The target was a RelA/SpoT domain-containing protein from Eubacteriales, modelled with the sequence: MTKTKEIEKINNFLVNNEKIEFNSKNYEKIEFIYGIAIKEIKHKLEILKEEYKMFYNYDLIDHINERIKSKESISKKMTKKGIDFTYSKMIENINDIAGVRVICPLKKDIYTIRKLITNLPGIKILKEKDYITNPKKSGYSSYHMILEVPVTLSKNSVYVKVEVQIRTMAMDFWASLEHKMKYKNNKDVSKNVSKELVQCAKIVNKLDNKMLLLNS

The starting minibinder had the sequence: MKEQLAKLISEELDSELREEILEFLDDYFAGDPIPKSYGLDPNSDEYKELYEASFNPNYFLGNYSSVWDDDD

All structures and effects on binding described here came from computation rather than experiment.

The change Leu61Glu was predicted to make the binder superior to the starting design. Leu61, in a binder loop, had only grazed target Lys182, whereas the glutamate formed a salt bridge with target Lys136. Nearby, binder Asn58 gained a hydrogen bond to the same lysine, and Pro57 settled against target His144. Pairing opposite charges probably helped to anchor the loop, and this variant became the current lead.

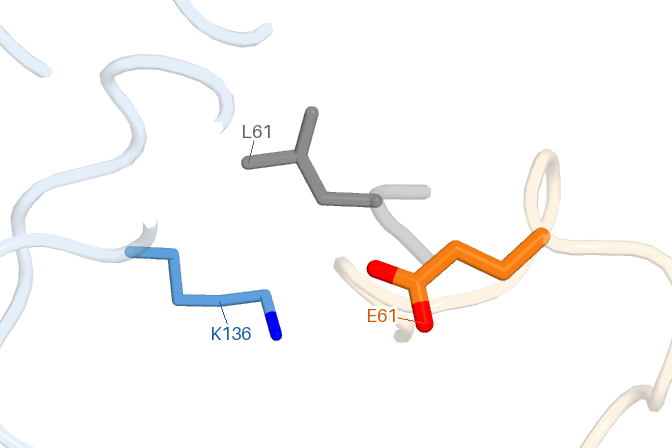
Leu61Glu is shown with the old binder laid onto the new pose, the old side chain in gray, the new one in orange and target Lys136 in blue. Throughout, dashed lines are the polar contacts of just the one model drawn; the text goes by what most predictions agree on, which may be fewer bonds.

For Met1Phe, predicted affinity was compromised relative to the current lead. The binder's N-terminal methionine had rested against target Leu207, and the phenylalanine kept that contact while also reaching Met169 and Ala170. Far along the binder, however, Asn63 lost its backbone hydrogen bond to target Lys80, and Asp69 its salt bridge to target Lys81. These losses may have outweighed the added hydrophobic contact, and Met1 was retained.

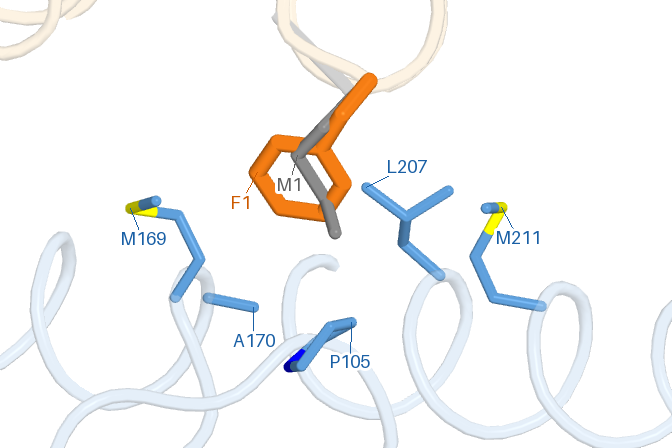
Met1Phe is shown with target Pro105, Met169, Ala170, Leu207 and Met211.

Swapping in Asn63Ser was expected to leave an equally good binder. The backbone hydrogen bond from this loop position to target Lys80 disappeared, but neighbouring binder Gly62 formed one instead. Likewise, binder Ser65 replaced Ser66 as a partner of target Lys77. The loop seemed able to trade one polar contact for another, and the change was not kept.

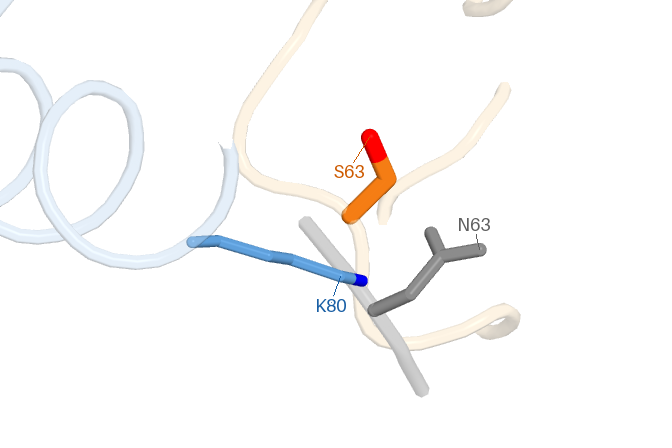
Asn63Ser is shown beside target Lys80.

Glu61Ala was computed to be worse than the current lead. Alanine gave up the salt bridge to target Lys136 and found no lasting partner, while the same binder loop lost hydrogen bonds to target Lys77, Lys80 and Lys129. Since both leucine and alanine fared worse than glutamate, its advantage probably lay in the carboxylate and not merely in the removal of leucine. Glu61 stayed.

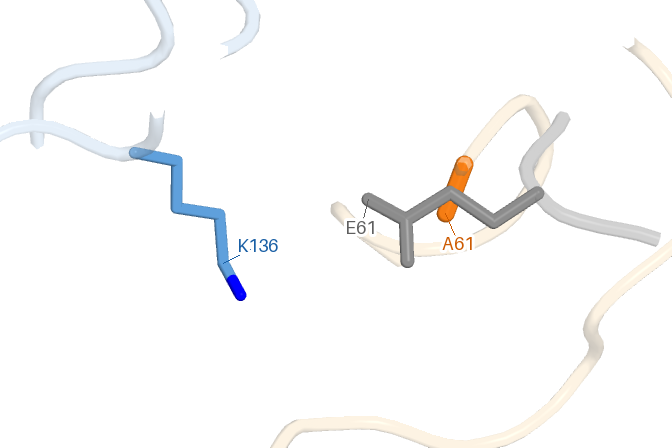
Glu61Ala is shown beside target Lys136.

Ile21Asn, applied to the current lead, yielded a looser binder in the prediction. Ile21, in the binder's second helix, had lain against target Leu177. Asparagine preserved that contact, touched target Met181 and hydrogen-bonded to Lys180. However, binder Leu5 came away from target Phe173 and Leu207, and Met1 moved from Leu207 to target Tyr58, Pro105 and Leu106. A polar amide on this hydrophobic face plausibly disturbed the seating of the first helix, and the change was discarded.

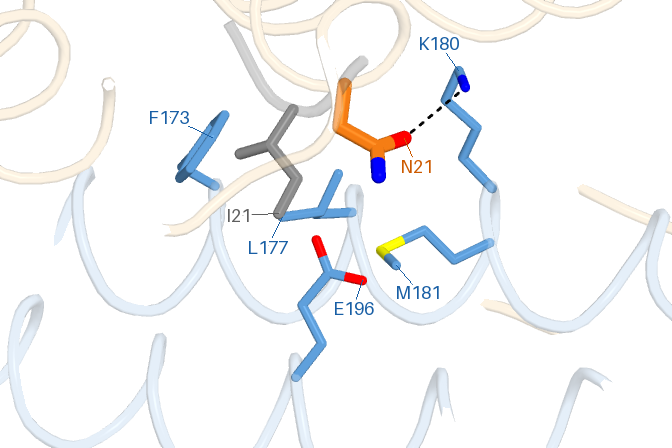
Ile21Asn is shown with target Phe173, Leu177, Lys180, Met181 and Glu196.

In terms of modelled binding, Pro35Ala made the design superior to the current lead. Neither residue at this position in the binder's third helix held a steady contact with the target, so direct contacts did not explain the gain. Elsewhere, binder Met1, Gln4 and Leu5 gained contacts with target Met169, Leu207 and Val204, respectively. Releasing proline's backbone constraint may have let the binder settle differently. This variant, carrying both Glu61 and Ala35, became the current lead.

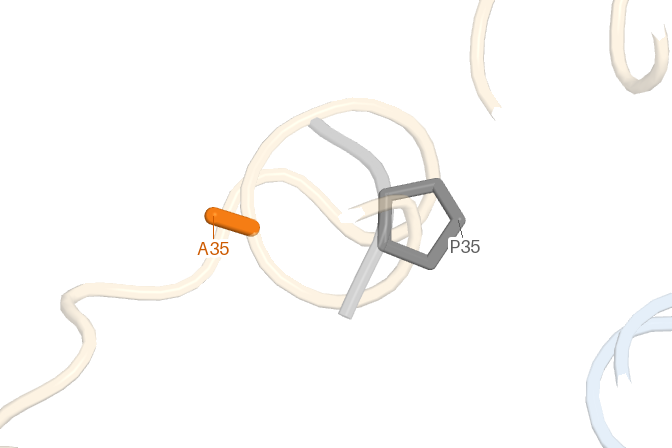
Pro35Ala is shown with the old binder laid onto the new pose and no target residue near enough to draw.

Predicted affinity was essentially unaltered by Leu8Ala. In the binder's first helix, leucine had leaned on target Ile203 and Leu207, whereas alanine only brushed Ile203. New contacts from binder Glu20 to target Lys184 and from binder Phe60 to target Lys187 may have compensated, or the leucine may have contributed little. The change was not carried forward.

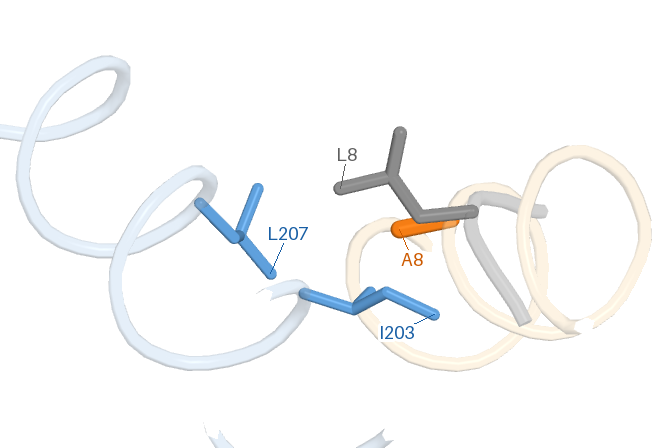
Leu8Ala is shown with target Ile203 and Leu207.

Introducing Asp70Gln left the expected strength of binding about the same. The aspartate, in the binder's C-terminal loop, had only skimmed target Lys129, Tyr131 and Lys136, and glutamine skimmed Lys129 alone. Unlike Glu61, this acid had formed no salt bridge, which probably explained why its charge was dispensable. The current lead stood.

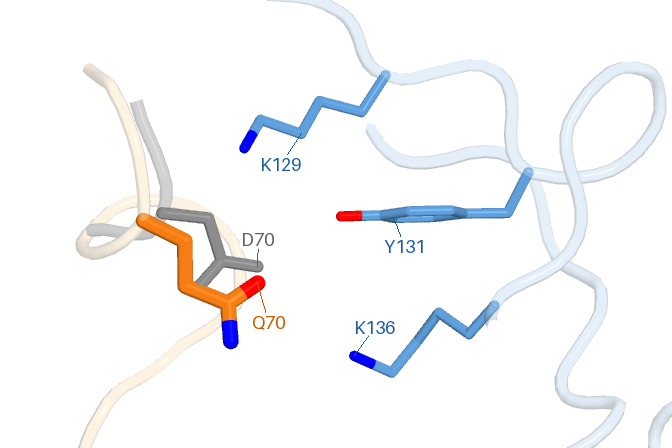
Asp70Gln is shown with target Lys129, Tyr131 and Lys136.

For Tyr28His, the prediction was no appreciable difference. The tyrosine, in the binder's second helix, had covered target Met169, Asp172, Phe173 and Ser176 and hydrogen-bonded to Asp172. The smaller histidine lost Met169 but kept the others, moving its hydrogen bond to Ser176. Either polar aromatic ring appeared to suit this partly polar patch, and Tyr28 remained.

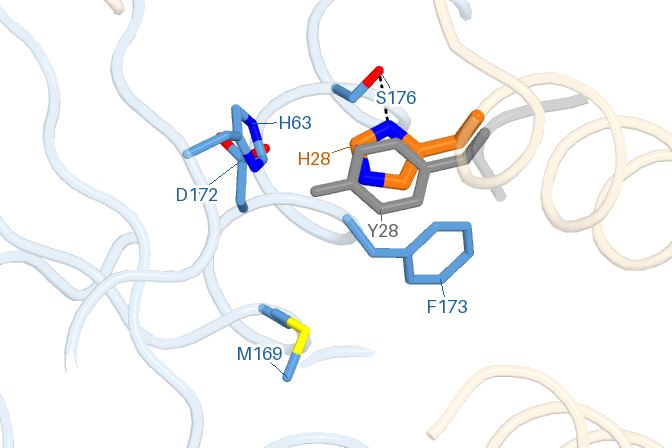
Tyr28His is shown with target His63, Met169, Asp172, Phe173 and Ser176.

Val67Gln yielded a binder modelled as equivalent to the current lead. This loop valine had nestled against target Lys129, Tyr131 and His144, with a backbone hydrogen bond to Lys129. Glutamine instead lay against target Tyr131 and Lys136 and hydrogen-bonded to both, while binder Asp69 came near the like-charged target Asp96. Gains and losses apparently balanced, and the change was set aside.

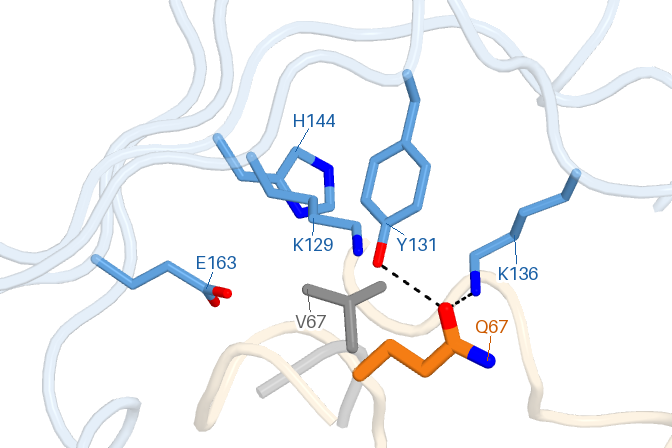
Val67Gln is shown with target Lys129, Tyr131, Lys136, His144 and Glu163.

In predicted binding, Ser66Gln put the design on par with the current lead. The loop serine had hydrogen-bonded to target Lys77, whereas the longer glutamine found no stable partner. That bond seemed to add little, as is common when water can satisfy the same polar groups. Ser66 was retained.

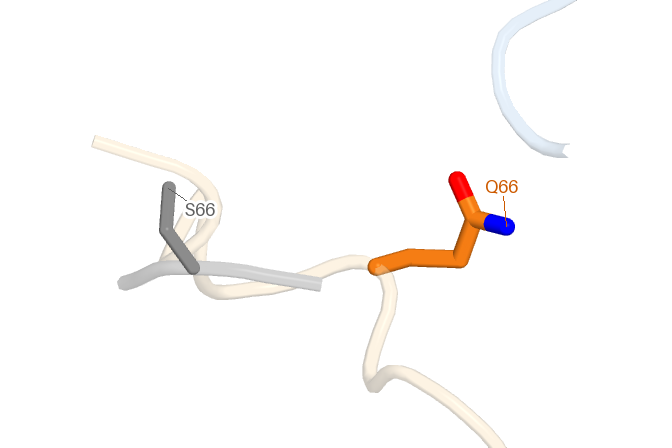
Ser66Gln is shown with the old binder laid onto the new pose and no target residue within drawing range.

Computed affinity was much the same with Glu12Asp. Glu12, in the binder's first helix, had lain along target Ile203 and Lys206 and formed a salt bridge with the lysine. The shorter aspartate no longer packed against Lys206 but preserved the salt bridge and the Ile203 contact, which apparently sufficed. The change was not adopted.

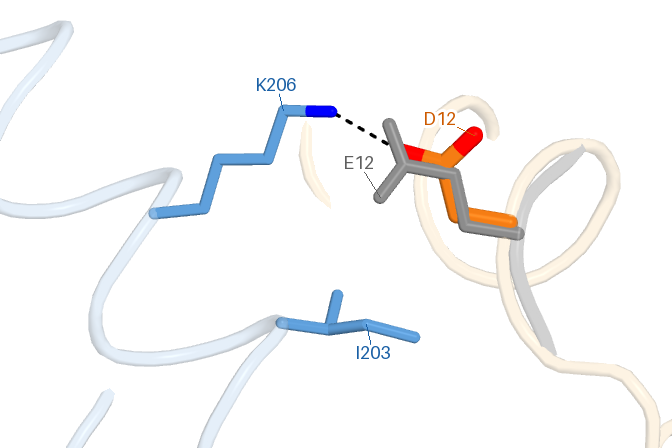
Glu12Asp is shown with target Ile203 and Lys206.

Swapping in Glu12Gln was predicted to leave the binder about as strong as the current lead. The neutral amide replaced the salt bridge to target Lys206 with a hydrogen bond and lost contact with Ile203. Together with the aspartate variant, this suggested that a polar partner served Lys206 adequately, charged or not. Glu12 stayed.

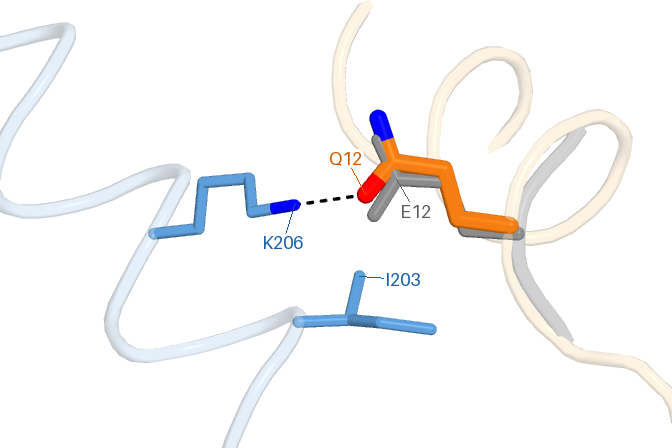
Glu12Gln is shown with target Ile203 and Lys206.

Leu25Val was computed to make no real difference. From the binder's second helix, both residues rested on target Phe173, so a smaller aliphatic side chain seemed enough to meet that ring. Contacts shifted elsewhere without evident net effect, and the current lead was kept.

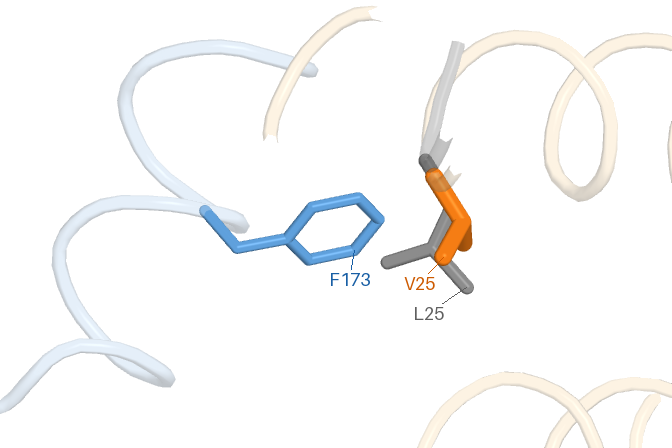
Leu25Val is shown beside target Phe173.

Phe55Trp, applied to the binder's fourth helix, yielded predicted binding equivalent to that of the current lead. Phenylalanine had spread across target strand residues Asn65, Glu66, Arg67, Gly99, Val100 and Arg101, with a backbone hydrogen bond to Gln165. Tryptophan preserved all of this and also pressed against Gln165. The smaller ring probably already covered the useful surface, and Phe55 remained.

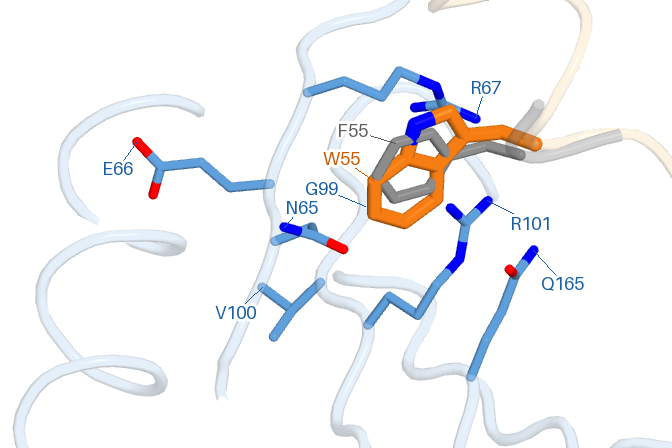
Phe55Trp is shown with target Asn65, Glu66, Arg67, Gly99, Val100, Arg101 and Gln165.

The best design overall combined Leu61Glu and Pro35Ala. It was predicted to bind far better than the starting design, with a confidently modelled interface, and had the sequence: MKEQLAKLISEELDSELREEILEFLDDYFAGDPIAKSYGLDPNSDEYKELYEASFNPNYFEGNYSSVWDDDD

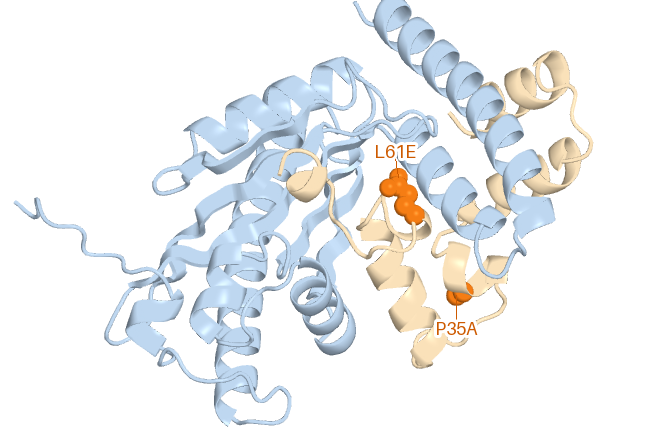
The final complex is shown with the target in pale blue, the binder in pale orange and the side chains from Leu61Glu and Pro35Ala as orange spheres.

Taken together, the predictions favored a binder that laid hydrophobic side chains, including Leu5, Ile21, Phe24 and Leu25, across the target's helical surface around Phe173, Leu177 and Leu207. Binder Phe55 covered the target strands near Arg67 and Arg101, and Trp68 those near His144 and Ile146, although the roles of Leu5, Phe24 and Trp68 were inferred from contacts alone. The clearest preferences were for glutamate at binder position 61, paired with target Lys136, and for alanine over proline at position 35, away from the interface.

Taken singly, several alternatives were tolerated in the binder without predicted gain: smaller aliphatic residues at positions 8 and 25, aspartate or glutamine at 12, histidine at 28, tryptophan at 55, and polar replacements at 63, 66, 67 and 70. The predictions argued against leucine or alanine at position 61, polar asparagine at 21 and bulky phenylalanine at 1, the latter two having added local contacts while others were lost across the interface.